# A nanobody against a tetratricopeptide repeat protein

The target, a tetratricopeptide repeat protein from Pseudomonadota: MNQNRRHVTHTLLALSLALACSLSLAAPEAQLQAAQAQFQAAAKGDSDAIEKSVETYTALLKAEPGNPVLMAYLGAATTLRATTTMLPWKKMSHVEDGLAWLDKALVLLQPQHDVPAPGQVAASLETRFTAINTFLALPSMFNRGPRGAKLFGELLASPQFAQAPLPFQGAVWMRAAKWAEQDKRPEDARKFYQMVTERKAPQAAQAGAQLKALQS

The starting nanobody (VHH): ELQLVESGGGLVQAGGSLTVSCAASGFTRYVLADGWSRQAPGKERELVAGIANNGKTEYADTVKGRFTISRDNAKNTLYLQMNSLKPEDTAMYYCARFIYSEDNPYGTDYWGQGTQVTVSG

A model of the two together, with the target as the first chain:
């Protein structure tokens, strides 16, 4: 009887508190996390996810018109529309429209964007990394590779990156390593993979496998 | 390795109909889009029709309403149904497949060798 009364009372109270805390604490963060998960599907070429991401970030940006992170994701998602058409002029239009959003996001960065909310990635880092990922992935005809490389070097050297959460640092080092491999700089790629393993970022197992592949 | 082989081309009279097919074999994961292009003698290659991985289609203005692209994923085959054919539709018809990879997320295009369509009259 006492254990049954304790379990029922404890369960009801814990459930109520968990639901209330989850809903009130995570409402805008949950929307951003859902949008980012949708963008990950878009980045892998899912045409429905691409269109949904453009729609979602357009709506989020209307609510926060000056937010450079939302502009960067909208820009990146818009460039991915180029994968949904075989028509060259539509591909060009989508890339140009998306690049205009990315360029605007980068121009809007100010010193306050270098200051993260507690436990979060600074807006300037997320904006720059989103732009870097797009610039380095675009076909060479769009001539964004050199700008992507320059921004990447600046991001890696920045004090904001040195203070960023480890999961974000790991993601950046993994991308930098792949970029170095693609650019035929395997020594630099090894150093970036080593940063991931030595710092014990969440990506450490993947980085370790890549290190072994490079040394053989 | 991805291979694309077109078939079904031939000689047809103006106003007639023809279906060309493209059999895809090999690795087909992460298809972004498929399409048909054509190249007439002395002209640049032009896209005729495309179909995205969600099934959305698009057509060149010169063939809109006359041509239909479709894809059978179970048979890994792309089709182009061509109706109301005109002498101007005479061309080598090429199928294309656009593949996602982590190294090329904007896609790498693969082309077949083509099938000739000749419209007389």
């Amino acid at each position: 009887m006492n254990q049954n009364r304790r379990h029922v009372t404890h369960t009801l109270l814990a459930l109520s508190l968990a639901l209330a805390c989850s809903l009130s604490l995570a409402a805008p963060e949950a929307q951003l996390q859902a949008a980012q998960a949708q963008f990950q599907a878009a980045a892998k070429g899912d045409s429905d996810a691409i269109e949904k991401s453009v729609e979602t970030y357009t709506a989020l940006l209307k609510a926060e018109p000056g937010n450079p992170v939302l502009m960067a994701y909208l820009g990146a998602a818009t460039t991915l529309r180029a994968t949904t058409t075989m028509l060259p002029w539509k591909k060009m239009s989508h890339v140009e429209d998306g690049l205009a959003w990315l360029d605007k996001a980068l121009v809007l960065l100010q010193p306050q964007h270098d200051v993260p909310a507690p436990g979060q990635v600074a807006a300037s880092l997320e904006t720059r990394f989103t732009a870097i990922n797009t610039f380095l992935a675009l076909p060479s005809m769009f001539n964004r590779g050199p700008r992507g490389a320059k921004l990447f070097g600046e991001l890696l050297a920045s004090p904001q990156f040195a203070q960023a959460p480890l999961p974000f640092q790991g993601a950046v080092w993994m991308r930098a390593a792949k970029w170095a491999e693609q650019d035929k700089r395997p020594e630099d790629a090894r150093k970036f993979y080593q940063m991931v393993t030595e710092r014990k970022a969440p990506q450490a197992a993947q980085a370790g496998a890549q290190l072994k592949a490079l040394q053989s | 390795e991805l291979q694309l082989v077109e078939s079904g081309g031939g000689l047809v009279q103006a106003g007639g109909s023809l279906t060309v097919s493209c059999a895809a074999s090999g690795f087909t994961r992460y298809v972004l889009a498929d399409g048909w292009s054509r190249q007439a003698p002395g002209k640049e290659r032009e896209l005729v029709a495309g179909i995205a991985n969600n099934g959305k289609t698009e057509y060149a203005d010169t063939v809109k309403g006359r041509f239909t692209i479709s894809r059978d994923n179970a048979k890994n085959t792309l089709y182009l149904q061509m109706n109301s054919l005109k002498p101007e539709d005479t061309a080598m018809y090429y199928c294309a497949r656009f593949i996602y990879s982590e190294d090329n997320p904007y896609g790498t295009d693969y082309w077949g060798q083509g099938t000739q369509v000749t419209v007389s009259g």

Numbering is sequential along each chain and follows no antibody scheme. All structures and binding outcomes are computer predictions, not measurements.

The site centres on the target's Thr79 to Lys91, where a loop carrying Thr85, Met86 and Leu87 joins two helical stretches. The binder's Ala33, Phe98 and framework Leu47 gather around that methionine, while its Glu58 hydrogen-bonds to the loop. Another target patch, Ala43 to Asp48, meets the binder's Leu32 in CDR1, Asn53 and Asn54 in CDR2, and Tyr100 in CDR3. Further along CDR3, Tyr106 lies against the target's Thr79, Leu80 and Ala137 to Pro139.

Each mutant is built on and compared with the best design so far, called the reference.

## CDR1 and Tyr100, facing the target's Lys44 and Gly45

R29G removes an arginine from CDR1 that has no lasting contact with the target. From what the model says, the edit likely enhances binding greatly, and this mutant becomes the reference. Gly29 makes no lasting contact either, but its neighbour Tyr30 now rests on the target's Gly45. Glycine may permit a backbone shape that brings the tyrosine into place.

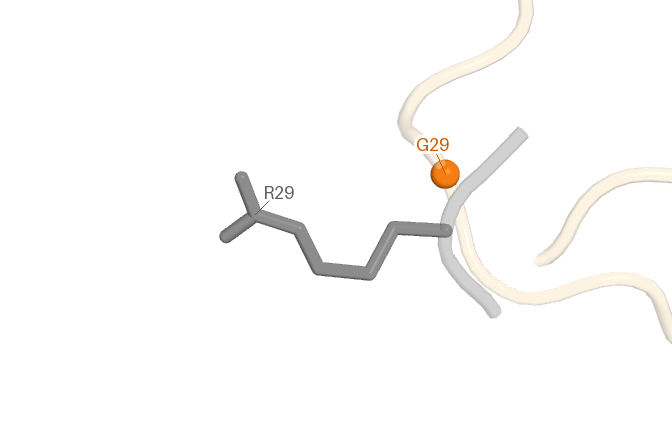
The R29G edit, with no target residue near enough to draw; close-ups show the old side chain in gray, the new in orange and target residues in blue. Dashes in these pictures mark polar contacts in a single prediction; only those that persist from model to model count as bonds in the text.

Y30K replaces that tyrosine on the target's Gly45 with lysine. With the edit introduced, predicted affinity falls sharply. Lys30 still reaches the glycine, while the binder's Asp103 loses its hydrogen bond to the target's Gln182. A flat ring probably covers the exposed backbone at a glycine better than a flexible, charged chain does.

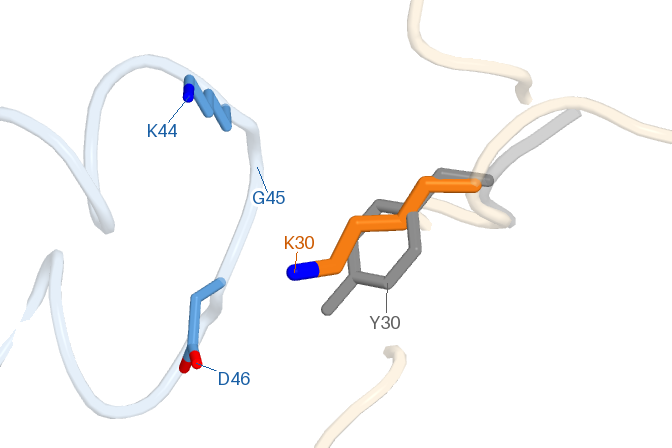
Y30K beside the target's Lys44, Gly45 and Asp46.

L32G/Y100T shrinks both Leu32, which sits against the target's Gly45 and Thr83, and Tyr100, which leans on the target's Lys44. The mutant is predicted to underperform the reference by a wide margin. Gly32 only grazes the target's Met86, and Thr100 has no stable partner. The binder shifts, picking up the target's Trp89 but losing the contacts its Tyr30 and Asn53 make with the target's Gly45. Either edit could be responsible.

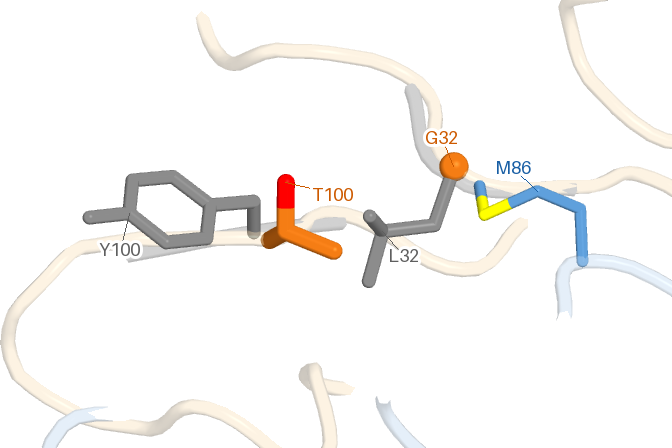
L32G/Y100T with the target's Met86, the old binder laid onto the new pose.

Y100D changes only the tyrosine that lies along the target's Lys44. The computed effect on target engagement is a large reduction. Despite its opposite charge, Asp100 does not pair with the lysine. The pose slides, and the binder's Tyr30 and Leu32 both come off the target's Gly45, suggesting that the tyrosine helps keep CDR1 seated in this reference.

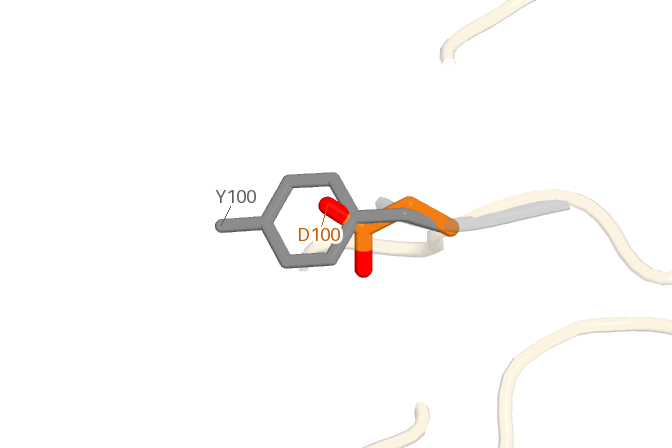
Y100D, the old binder laid onto the new pose, with no target residue near enough to draw.

L32H/G35Y puts histidine in place of the leucine on the target's Gly45 and Thr83, and tyrosine in place of a glycine that just brushes the target's Met86. The resulting binder is expected to grip less firmly than the reference. It docks differently, with His32 on the target's Met86 and Tyr35 on the target's Pro88. Added polarity, added bulk or both may disfavor the original fit.

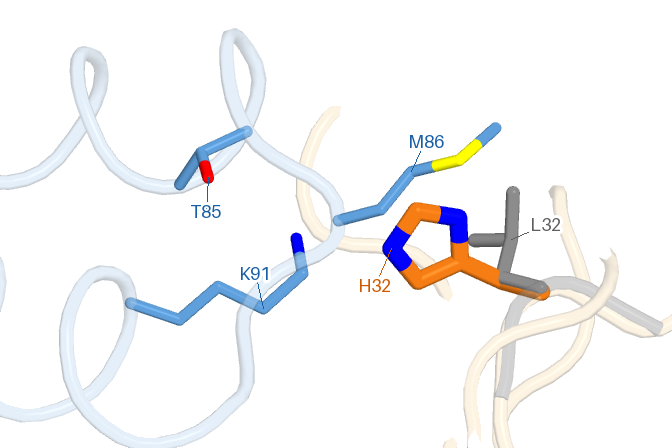
L32H with the target's Thr85, Met86 and Lys91, the old binder laid onto the new pose.

L32G/I51V removes the same leucine side chain and trims Ile51, a CDR2 residue without a regular target partner. According to the model, the pair likely diminishes binding greatly. No reliable pose emerges, so new contacts cannot be read. Lost leucine packing is a plausible cause, though the valine may contribute.

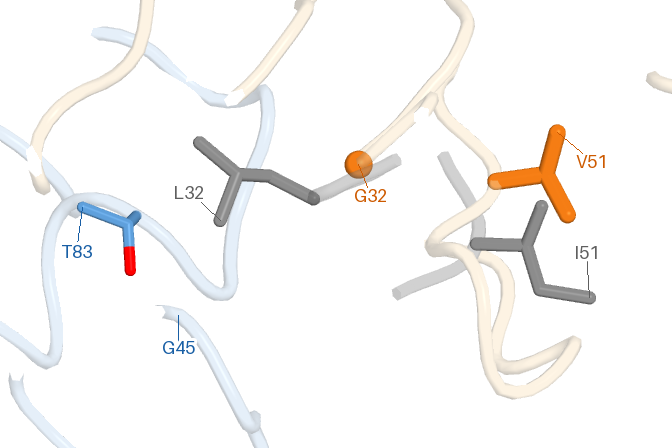
L32G/I51V with the target's Gly45 and Thr83.

## The CDRs around the central loop and its flanks

N53H/E58Q alters two polar CDR2 residues. Asn53 hydrogen-bonds to the target's Gly45 backbone and to both backbone and side chain of its Ser47. Glu58 hydrogen-bonds to the target's Thr85 and Met86 backbone, touches its Leu87 and forms a salt bridge with its Lys90. With these edits, modelled affinity drops steeply. The binder's placement is uncertain. Histidine may not reproduce the asparagine's bonding geometry, and glutamine cannot form a salt bridge, but their effects are not separated.

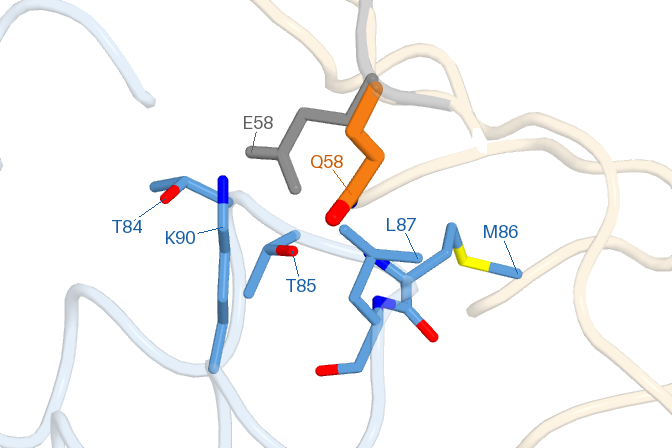
E58Q with the target's Thr84 to Leu87 and Lys90, the mutant laid onto the earlier pose.

Y30R/Y100R turns the tyrosines on the target's Gly45 and Lys44 into arginines. This binder is predicted to fall far short of the reference, and the model finds no convincing way to dock it. Losing the rings, or adding positive charge near the target's lysine, could account for that.

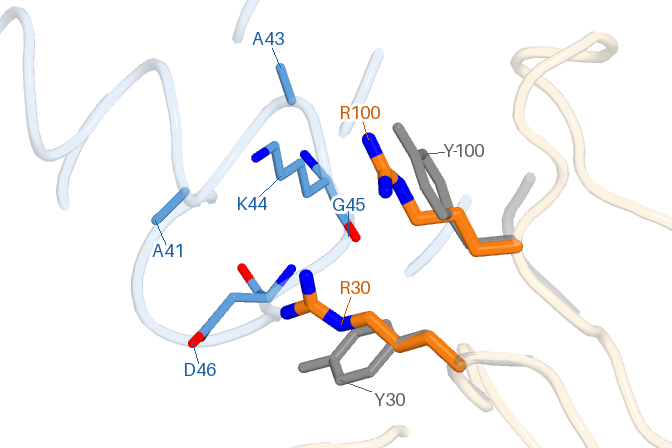
Y30R/Y100R with the target's Ala41 and Ala43 to Asp46, the mutant laid onto the earlier pose.

F98Q/Y106W edits CDR3. Phe98 rests against the target's Lys91, while Tyr106 hydrogen-bonds to the target's Thr79 and nestles among its Leu80, Ala137, Leu138 and Pro139. Predicted target engagement is reduced relative to the reference. Gln98 touches the target's Met86, and Trp106 keeps the target's Leu138 and Pro139 but trades the other contacts for its Ala82, Val95 and Phe142. The binder's Pro105 also leaves the target's Ala137. The larger ring may displace the loop, although the glutamine could matter too.

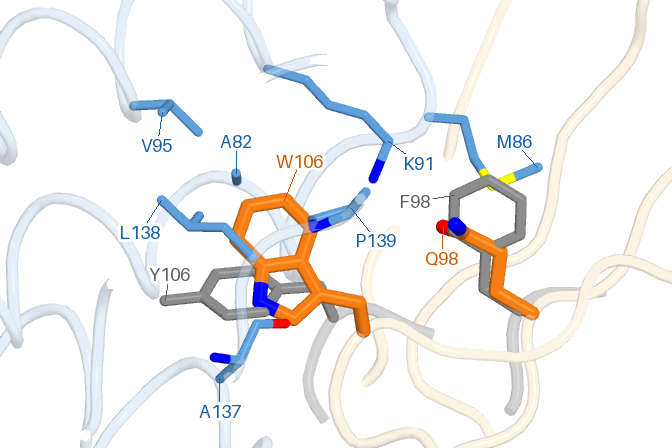
F98Q/Y106W with the target's Ala82, Met86, Lys91, Val95 and Ala137 to Pro139.

Y30H substitutes a smaller ring for the tyrosine on the target's Gly45. It yields a binder expected to hold the target less firmly. His30 leaves the glycine and only skims the target's Lys44. The penalty is milder than with lysine, which fits a preference for a ring here, ideally one with tyrosine's reach.

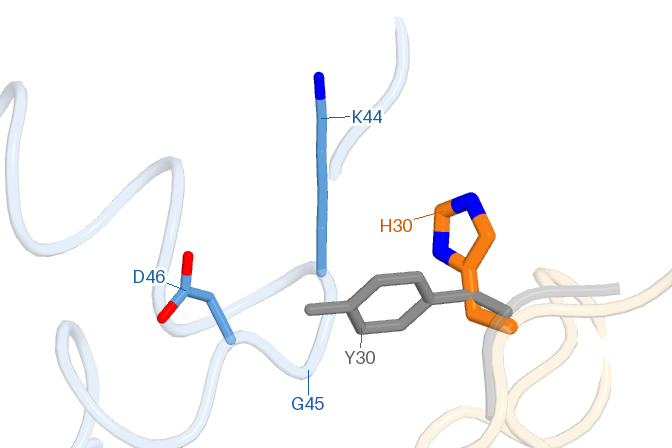
Y30H beside the target's Lys44, Gly45 and Asp46.

N54K replaces a CDR2 asparagine that lies against the target's Ser47 and Asp48 and hydrogen-bonds to the aspartate. The model indicates that the edit likely weakens binding substantially. Lys54 gains a salt bridge with the target's Asp46 and a backbone hydrogen bond with its Ser47, but merely touches its Asp48. An exposed salt bridge on a long, mobile chain may be poor compensation for a short, well-placed amide.

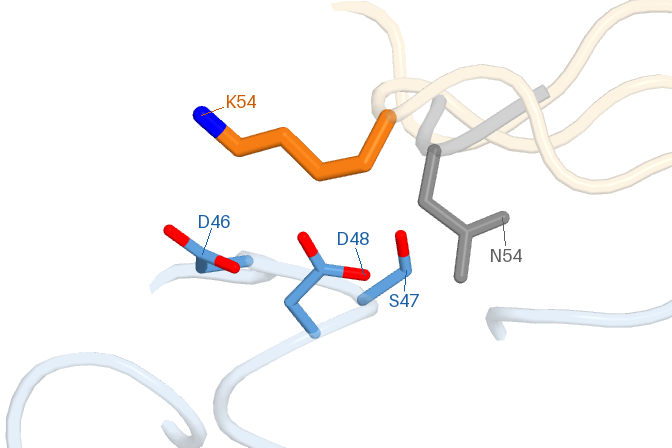
N54K with the target's Asp46, Ser47 and Asp48.

## Binder positions 100 and 32

Y100E places glutamate where tyrosine meets the target's Lys44. With it, computed affinity falls a long way. The binder adopts another pose, in which Glu100 has no consistent partner. As with aspartate, an opposite charge does not appear to replace the ring's packing along the lysine.

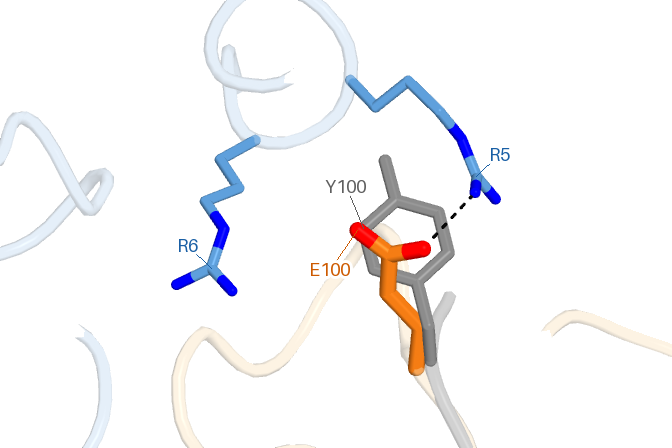
Y100E with the target's Arg5 and Arg6, the old binder laid onto the new pose.

Y100L exchanges the same tyrosine for a branched, nonpolar side chain. The mutant is predicted to trail the reference badly, and its pose is too uncertain to interpret. Hydrophobicity alone seems insufficient beside the target's Lys44; shape, reach or a polar tip may also count.

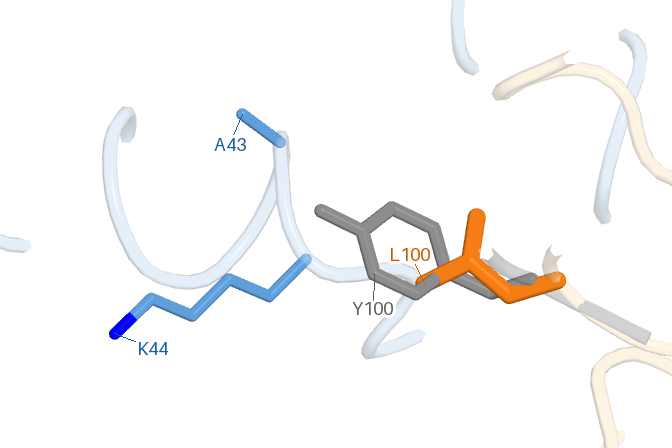
Y100L with the target's Ala43 and Lys44.

L32Y enlarges the leucine that touches the target's Gly45 and Thr83. The modelled effect is much poorer target engagement, with no dependable pose. The space probably suits leucine but not a long, rigid ring. Together with the paired glycine and histidine edits, this suggests a narrow tolerance for size and shape.

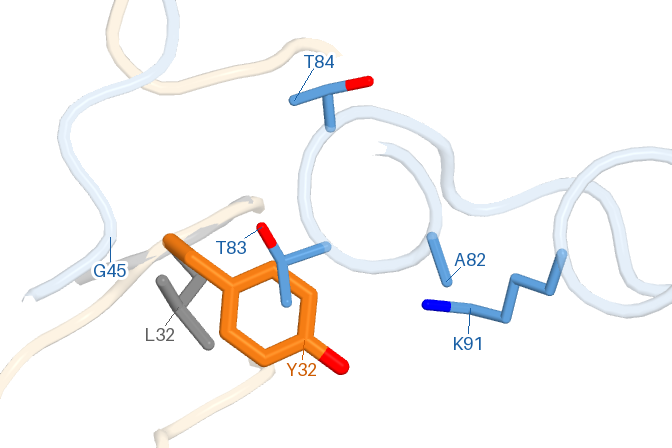
L32Y with the target's Gly45, Ala82 to Thr84 and Lys91, the mutant laid onto the earlier pose.

## CDR3 near the target's Lys178 and Gln182

D103R reverses the charge of the aspartate that hydrogen-bonds to the target's Gln182. It gives a binder predicted to grip more firmly, and the reference now carries R29G/D103R. Arg103 makes only glancing contact with the glutamine, so the contacts do not explain the gain.

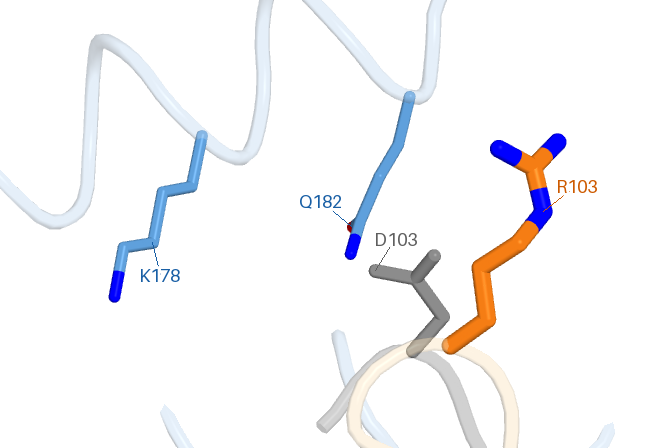
D103R with the target's Lys178 and Gln182.

L32H/E102L changes the leucine on the target's Gly45 and Thr83 along with Glu102, which scarcely reaches the target's Gln182. By the model's account, these edits likely diminish binding severely. No trustworthy pose is available. The result agrees with the other replacements of the binder's Leu32, but the share due to E102L is unknown.

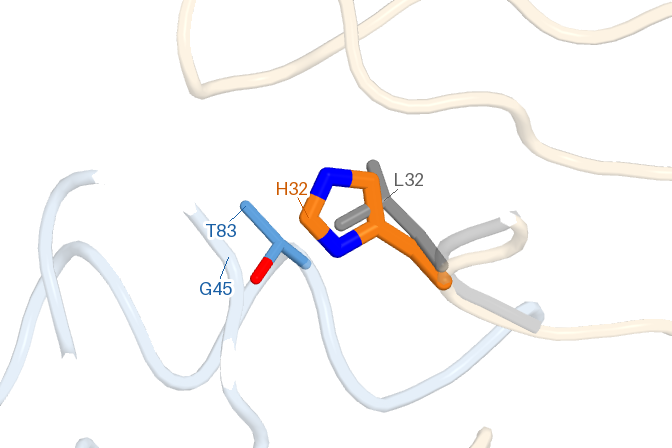
L32H with the target's Gly45 and Thr83.

## The base of CDR3

F98R/T108I replaces Phe98, which in this reference contacts the target's Met86 and Lys91, and Thr108, which has no persistent target contact. With both introduced, predicted affinity rises, and both join the reference. Arg98 stays against the methionine and hydrogen-bonds to the backbone of the target's Ala82, Thr83 and Thr85. Carbonyls at a helix end are good partners for arginine, which may outweigh repulsion from the target's nearby Lys91.

Elsewhere, the binder's Ala33 gains contact with the target's Thr84, and the hydrogen bond to the target's Ser47 side chain passes from the binder's Asn53 to Asn54. Ile108 does not engage the target steadily, but an effect on loop shape is possible, so the credit belongs to the pair.

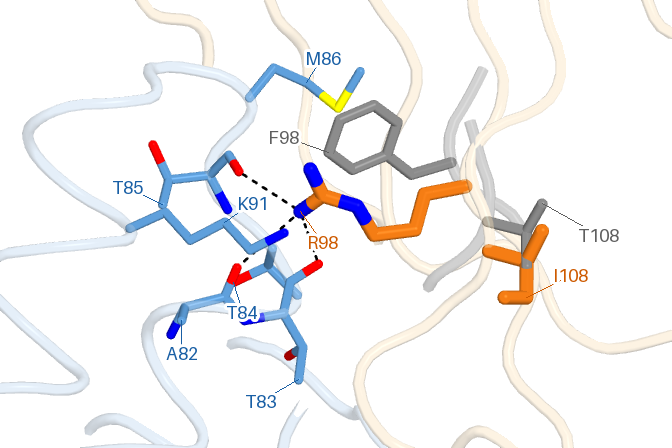
F98R/T108I with the target's Ala82 to Met86 and Lys91.

Y100Q replaces a tyrosine that by now only brushes the target's Ala43 and Lys44. The mutant roughly matches the reference in predicted binding and is not carried forward. Gln100 lies along the lysine and hydrogen-bonds to the alanine's backbone. A neutral, polar side chain may suit this spot, or the position may matter less after the other CDR3 edits. The earlier replacements sit in a different background, so both readings remain open.

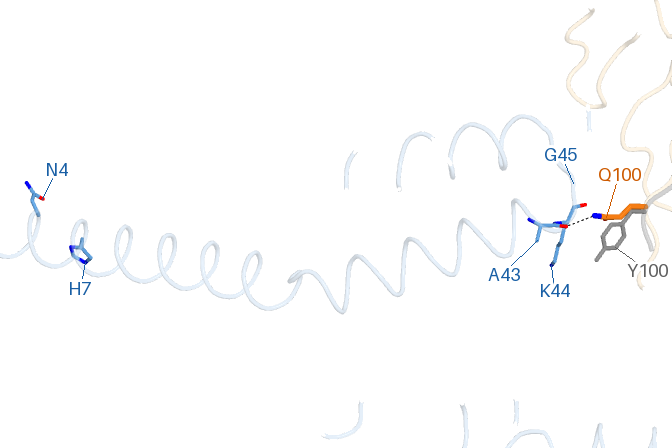
Y100Q with the target's Asn4, His7 and Ala43 to Gly45.

## The whole interface

The best design of the series carries R29G/F98R/D103R/T108I. It is predicted to bind far better than the start, and its interface is modelled with confidence.

Its sequence: ELQLVESGGGLVQAGGSLTVSCAASGFTGYVLADGWSRQAPGKERELVAGIANNGKTEYADTVKGRFTISRDNAKNTLYLQMNSLKPEDTAMYYCARRIYSERNPYGIDYWGQGTQVTVSG

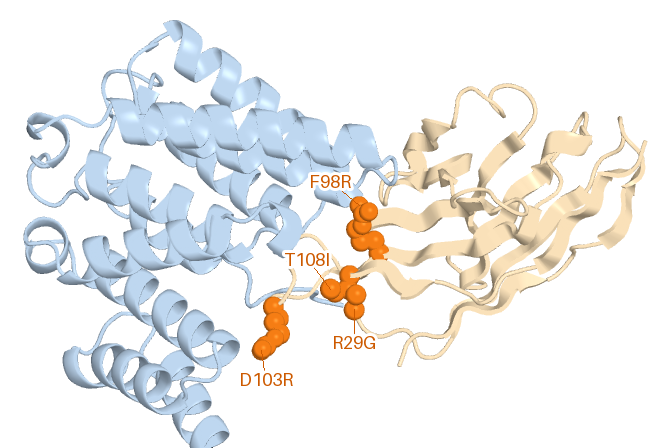
The final complex, with the target pale blue, the binder pale orange and side chains that differ from the start as orange spheres.

At the target's central loop, the predictions favor nonpolar packing edged with hydrogen bonds. The binder's Ala33 and Leu47 cover the target's Met86, while binder Glu58 bonds to the loop and pairs with the target's Lys90. Arginine at binder position 98, tested only alongside Ile108, adds bonds to the target's backbone. Nearby, the binder's Tyr106 offers a ring to the target's Leu80, Leu138 and Pro139 and a hydroxyl to its Thr79.

Around the target's Gly45, the favored binder has tyrosine at 30, leucine at 32 and short amides at 53 and 54, with glycine at 29 apparently helping indirectly. Binder position 100 takes tyrosine or, in the final background, glutamine. At 103, arginine is preferred to aspartate for no clear structural reason.

The predictions argue against lysine at binder positions 30 and 54, histidine at 30, tyrosine at 32, and acids or leucine at 100. Glycine or histidine at 32, N53H/E58Q and F98Q/Y106W also fare poorly, though that evidence comes only from paired edits. Along the target's Lys44 to Asp48, well-fitted neutral side chains are favored over simple matching of opposite charges.